# Nanobody substitutions against an HI0074 family protein

The target is a bacterial nucleotidyltransferase substrate binding protein of the HI0074 family.

Target sequence: MQDIRWQQRFNNFTRVFQTLTEAVELAQTRELTKLEQQGLIQSFEFTHELAWNVLKDYLQYQGITDLTGSRDATRAAFKNGLIEQGEDWMKMIAARNKTSHTYNLNVATAVAEDILNRFYPAFASMATKFTELSEQQDIDP

Starting nanobody sequence: DVQLQASGGGSVQAGGSLRLSCVASQNLYNFNTVGWYRQVPGSQRERVALILVGIELYAGSVEGRFTISRDNAKNSIYLQMNNLKPEDSAVYYCRAKDDSSYWGQGTQVTVSS

Computed backbone of the complex, before any changes:
Amino acid sequence: MQDIRWQQRFNNFTRVFQTLTEAVELAQTRELTKLEQQGLIQSFEFTHELAWNVLKDYLQYQGITDLTGSRDATRAAFKNGLIEQGEDWMKMIAARNKTSHTYNLNVATAVAEDILNRFYPAFASMATKFTELSEQQDIDP
Amino acid sequence: DVQLQASGGGSVQAGGSLRLSCVASQNLYNFNTVGWYRQVPGSQRERVALILVGIELYAGSVEGRFTISRDNAKNSIYLQMNNLKPEDSAVYYCRAKDDSSYWGQGTQVTVSS
């Protein structure tokens, strides 16, 4: 039985990341409807929420404390080599703020484009890194 | 209750090919990751290839030679192994993981010079 917090959070992240991946794959085959675009954005928001908490939980497990929010966790994760392209990760925070205030089709379309071209690849890179970290602790037949 | 049945191992000369199969007792959608690992006696089990959602990861020593795939309709995971080398000789285990890890029983691959 495994009770390490960041590993449990990462398992939950991968489940939500699967939903985002399906929406991204759909967008690669055809133009999304307005409803599907909103689903893509919401899936991104859930994925980002879990992702930065994985970063925070891992950093705390490594003894790095005083991480109070997504911005702090993101900067510390970049400094410690857990993520690359820190600019893209900071833009995720801005994107969530833009979509939470009012609906605007132009804003939603721009955010969806960033999800497909910038944020999704960043999540995939993090997922790869944390799979490797999880295996370093977890391979014991 | 998850069961994995690995097959397809055997003996082959260097440069040859083998295809490993692993059949799961449950829908592969239930798992966050599926993959193949190998172990030589006296060593730790090492990752060969895995699928995380839509991401394929390979050990550097097999990249370009091995291809992992899955067929959800058949609940099966495959490893196509081309241009085999004696260093690839090992017992190969399939794995499916959610909150827990489930391992197949292994299949022996032996590559002779």

All structures and binding effects described here come from computation rather than measurement.

Round 1. The predicted binding outcome for L57→F, with the starting design as the reference, is a large loss. Binder L57, in CDR2, rests against target T128, whereas the phenylalanine variant cannot be placed reliably on the target. The aromatic ring may be too bulky for this spot.

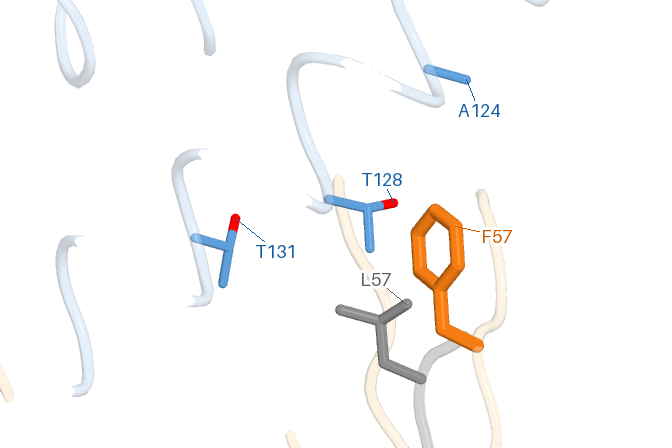
L57→F, with the old side chain in gray, the new one in orange, and target A124, T128 and T131 in blue. Only one of the repeated predictions is pictured each time, with dashes for its possible hydrogen bonds; the description keeps to bonds found in a majority of the models.

Round 2. Given L57→S/K97→N, predicted binding drops sharply. In the reference, binder L57 meets target T128, and K97 in CDR3 grazes target N11, S134 and D138. The variant has no dependable bound model. Losing a hydrophobic side chain or a positive charge could each be responsible.

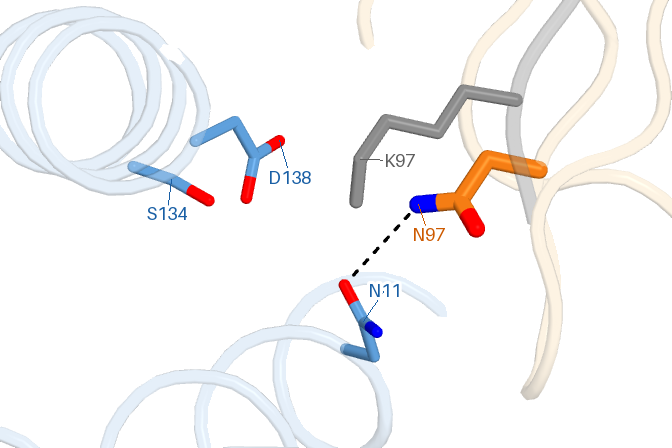
K97→N beside target N11, S134 and D138.

Round 3. N32→L is a predicted improvement on the reference. Binder N32, in CDR1, touches and hydrogen-bonds to target T14. Leucine gives up that bond but lies across target N11, T14 and R15, suggesting that broader packing along this helix is worth more than the polar link. N32→L is carried forward.

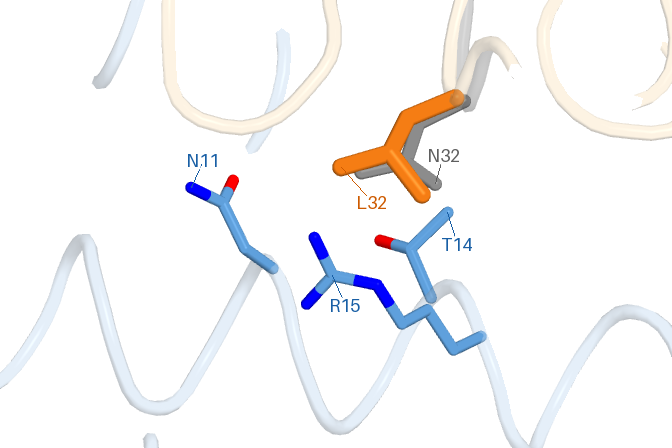
N32→L beside target N11, T14 and R15.

Round 4. The binder carrying D98→P is predicted to underperform the reference by a wide margin. D98, in CDR3, only brushes target N11, so its contacts do not explain why the variant finds no convincing placement. Proline restricts the backbone and may distort the loop.

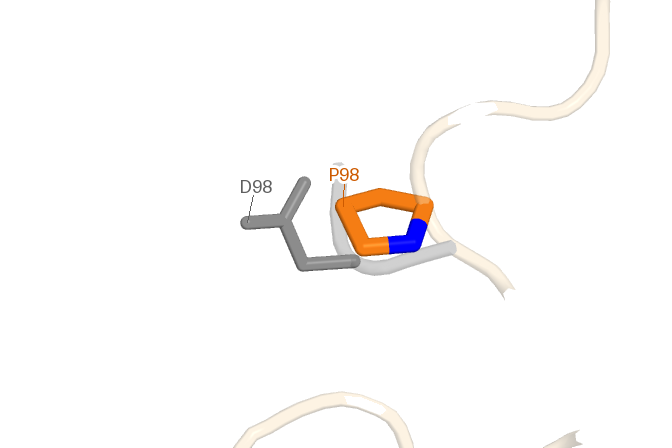
D98→P, with no target residue near enough to be drawn.

Round 5. The computed outcome for K97→E, set against the reference, is a large loss. Binder K97 now hydrogen-bonds to target N11, but with glutamate the bound arrangement becomes uncertain. A plausible cause is repulsion between the new negative charge and nearby target D138.

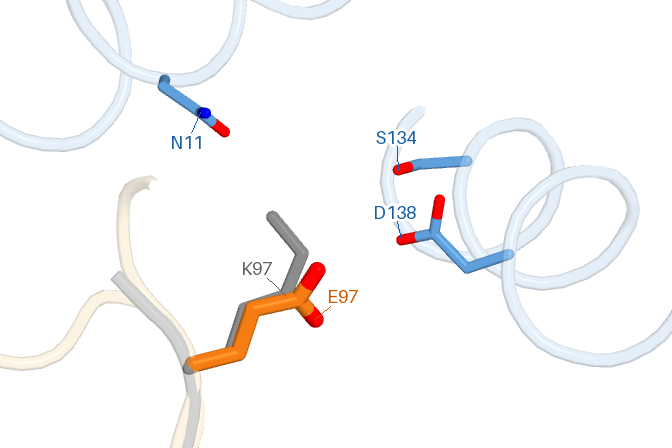
K97→E laid onto the reference pose, with target N11, S134 and D138.

Round 6. With E56→I/S101→I, predicted binding rises sharply. Binder position 56, in CDR2, makes no lasting target contact as either residue. In CDR3, S101 also has none, but I101 packs against target D138. Elsewhere, binder L52 shifts from target A127 to T131, binder K97 gains a hydrogen bond to target S134, and binder R95 loses its salt bridge to target E135. The added CDR3 packing may help, though neither substitution is tested alone. Both enter the reference.

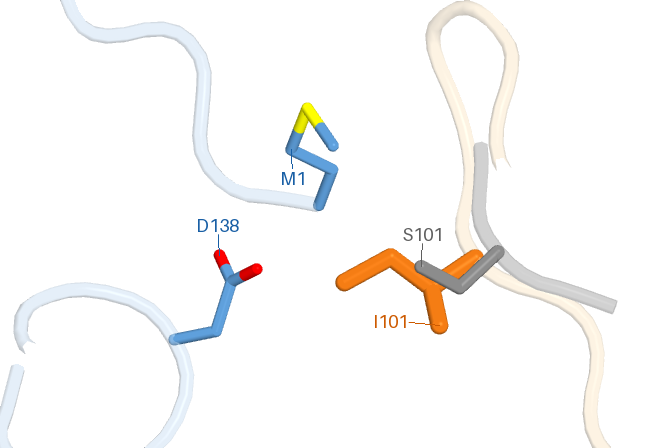
S101→I beside target M1 and D138.

Round 7. G54→S is a modelled improvement on the reference. Binder G54, in CDR2, scarcely reaches target T21, while serine hydrogen-bonds to target Y120. Binder Y29 gains packing on target Q18 and a hydrogen bond to target E22, and binder I55 reaches target A127. Binder R47 loses a salt bridge to target E132, and binder L57 leaves target T128. The gain may come from the new bonds or from a less flexible loop. G54→S is kept.

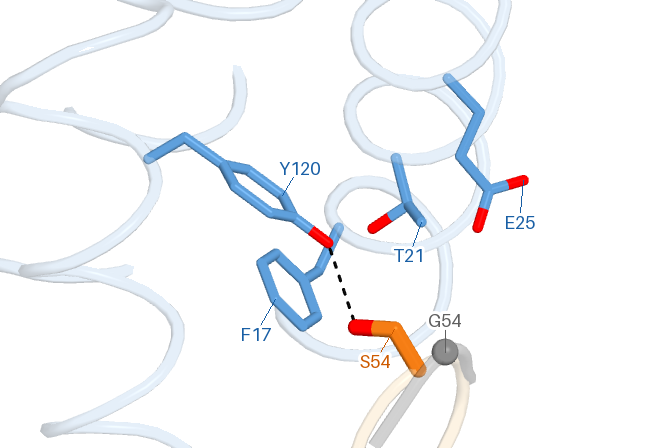
G54→S among target F17, T21, E25 and Y120.

Round 8. The binder carrying L57→I roughly matches the reference in predicted binding. Leucine here touches target T131, and isoleucine touches both T128 and T131. The extra contact brings no clear benefit, so a medium-sized aliphatic side chain seems sufficient against these threonines. The reference retains L57.

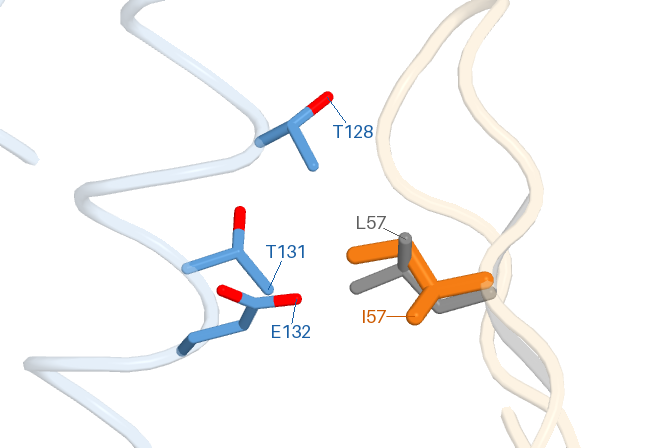
L57→I beside target T128, T131 and E132.

Round 9. The predicted outcome for V53→T, compared with the reference, is a loss. Binder V53, in CDR2, nestles against target F17, Q18 and T21, and threonine keeps only F17 and Q18. Binder L52 and I55 also lose target F10 and A127, respectively. Threonine has nearly the shape of valine, which suggests that a hydroxyl in place of a methyl suits this patch poorly.

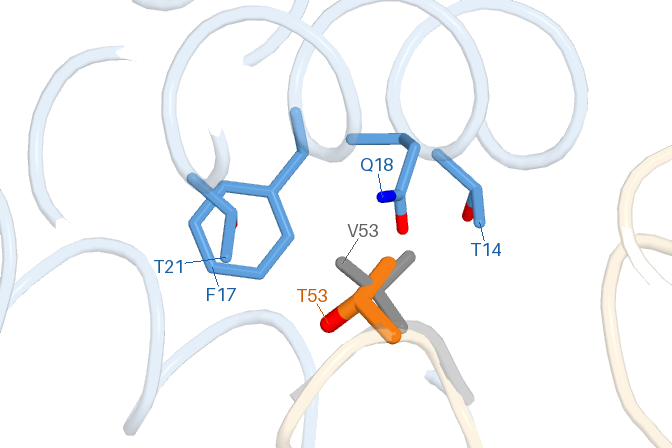
V53→T among target T14, F17, Q18 and T21.

Round 10. Given V53→Y, computed binding drops steeply. Tyrosine keeps target Q18 and T21 and adds packing and a hydrogen bond at target E22, but leaves F17. Binder Y29 loses its own bond to E22, and binder L52 loses target F10. Binder R47 trades packing on target E135 for a salt bridge to E132, while binder L57 regains target T128. The large ring probably unsettles a close fit that the new polar contacts cannot replace. V53 stays.

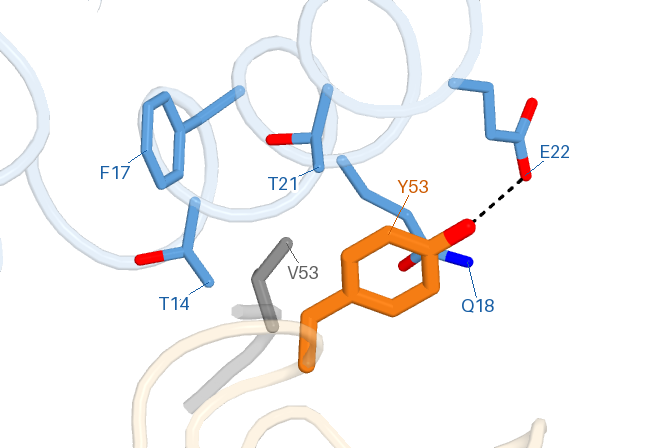
V53→Y among target T14, F17, Q18, T21 and E22.

Round 11. Y29→N/L50→Y is a large predicted regression from the reference. In CDR1, binder N29 only skims target Q18 and lacks the tyrosine's bond to target E22. In CDR2, binder Y50 keeps the leucine's contact with target T131 but not E135. Binder I55 loses target A127, binder K97 loses its bond to target S134, and binder L57 slides from target T131 to T128, although binder R95 recovers its salt bridge to target E135. Crowding by Y50 is possible, but the two substitutions cannot be separated.

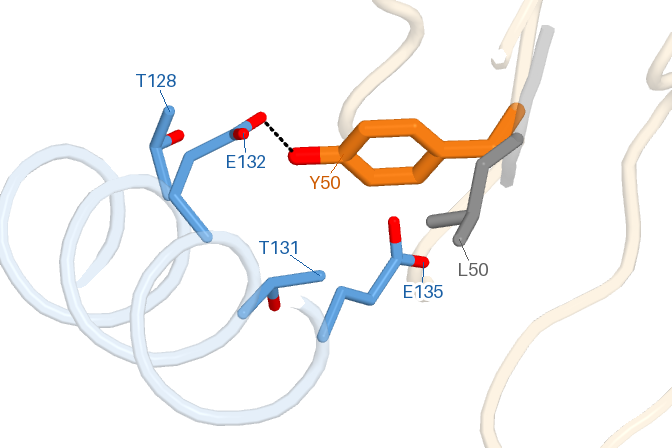
L50→Y beside target T128, T131, E132 and E135.

Round 12. The binder carrying S54→K is expected to bind about as well as the reference. Serine's hydrogen bond to target Y120 gives way to lysine packing on target E25. Binder L57 gains target T128, and binder I55 loses target A127. The Y120 bond thus looks replaceable, perhaps because either side chain offers a contact and a firmer backbone than glycine. S54 remains.

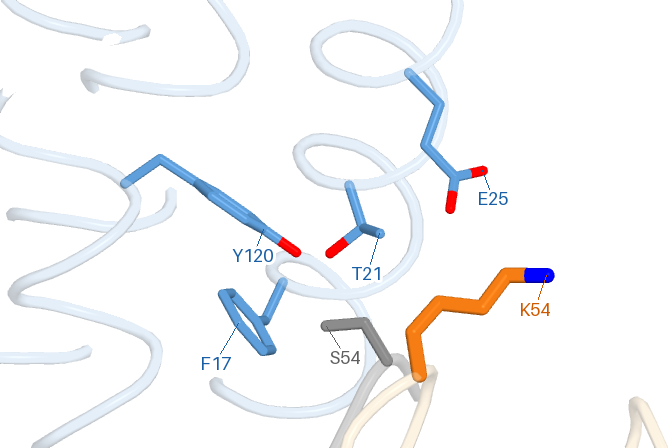
S54→K among target F17, T21, E25 and Y120.

Round 13. The modelled outcome for Y29→T/I55→T, relative to the reference, is a large loss. Binder T29 no longer holds target Q18 or E22. In CDR2, binder I55 covers target A124 and A127, whereas T55 merely grazes T128. Binder L50 loses target T131, binder L52 exchanges target F10 and T14 for A127, and binder L57 gains target T128. A smaller, polar residue probably covers the two alanines poorly, though Y29→T may share the blame.

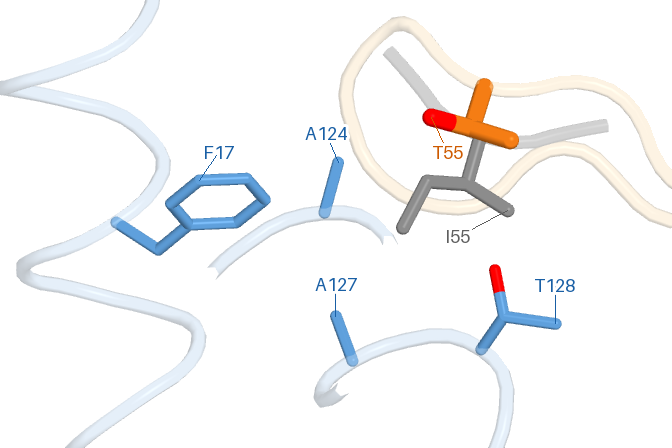
I55→T among target F17, A124, A127 and T128.

Round 14. With Y29→L, predicted binding stays about level. The tyrosine's packing on target Q18 and hydrogen bond to target E22 both disappear, and leucine forms no stable contact in their place. These interactions therefore appear dispensable. That points toward L50→Y and I55→T in rounds 11 and 13, although asparagine and threonine at position 29 need not behave like leucine. The reference keeps Y29.

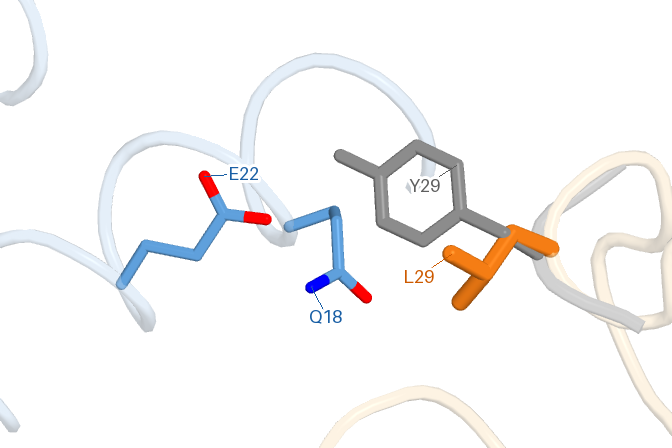
Y29→L beside target Q18 and E22.

Round 15. L52→F is a predicted regression from the reference. Binder L52, in CDR2, spans target F10, T14 and T131, while phenylalanine touches A127 and T131. Binder L50 loses target T131, and binder I55 loses target A127. Leucine seems to fit between the two helical stretches, whereas the ring may lean to one side and displace its neighbours. L52 is retained.

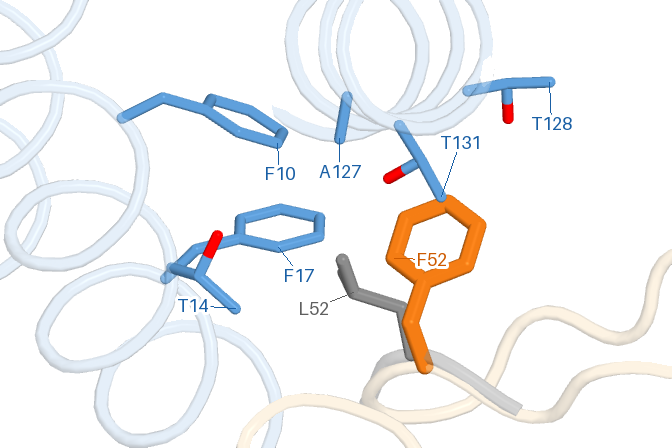
L52→F among target F10, T14, F17, A127, T128 and T131.

The best design overall is the reference set in round 7, which carries N32→L/G54→S/E56→I/S101→I. It is predicted to bind far better than the starting nanobody, and its interface is modelled with confidence.

Final sequence: DVQLQASGGGSVQAGGSLRLSCVASQNLYNFLTVGWYRQVPGSQRERVALILVSIILYAGSVEGRFTISRDNAKNSIYLQMNNLKPEDSAVYYCRAKDDSIYWGQGTQVTVSS

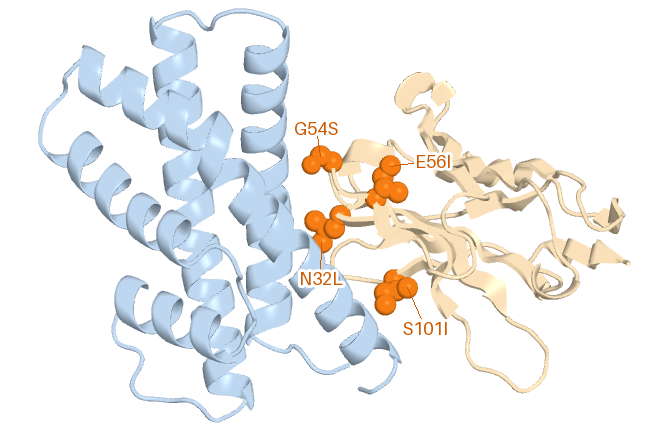
The whole final complex, with the target in pale blue, the binder in pale orange and the side chains that differ from the start as orange spheres.

Against this target, the predictions favor compact aliphatic side chains laid across two helical stretches. Binder CDR2 supplies most of them: L50 on target T131 and E135, L52 on target F10, T14 and T131, V53 on target F17, Q18 and T21, I55 on target A124 and A127, and leucine or isoleucine at 57 on target T131. In CDR1, leucine at 32 is preferred to asparagine. Binder position 54 accepts serine or lysine, and 29 accepts tyrosine or leucine.

Around this core, the modelled contacts are largely polar. Binder R95 and K97 pair with target D138, framework Y37 and R47 engage target E135, and binder D99 meets target N11 and R15. Isoleucines at binder positions 56 and 101 are favored as a pair, with only I101 in steady contact with the target.

The predictions argue against the aromatic residues tried at binder positions 52, 53 and 57, threonine at 53, glutamate at 97 and proline at 98. Tyrosine at 50, threonine at 55, serine at 57 and asparagine at 97 are also suspect, though each appears only alongside another substitution.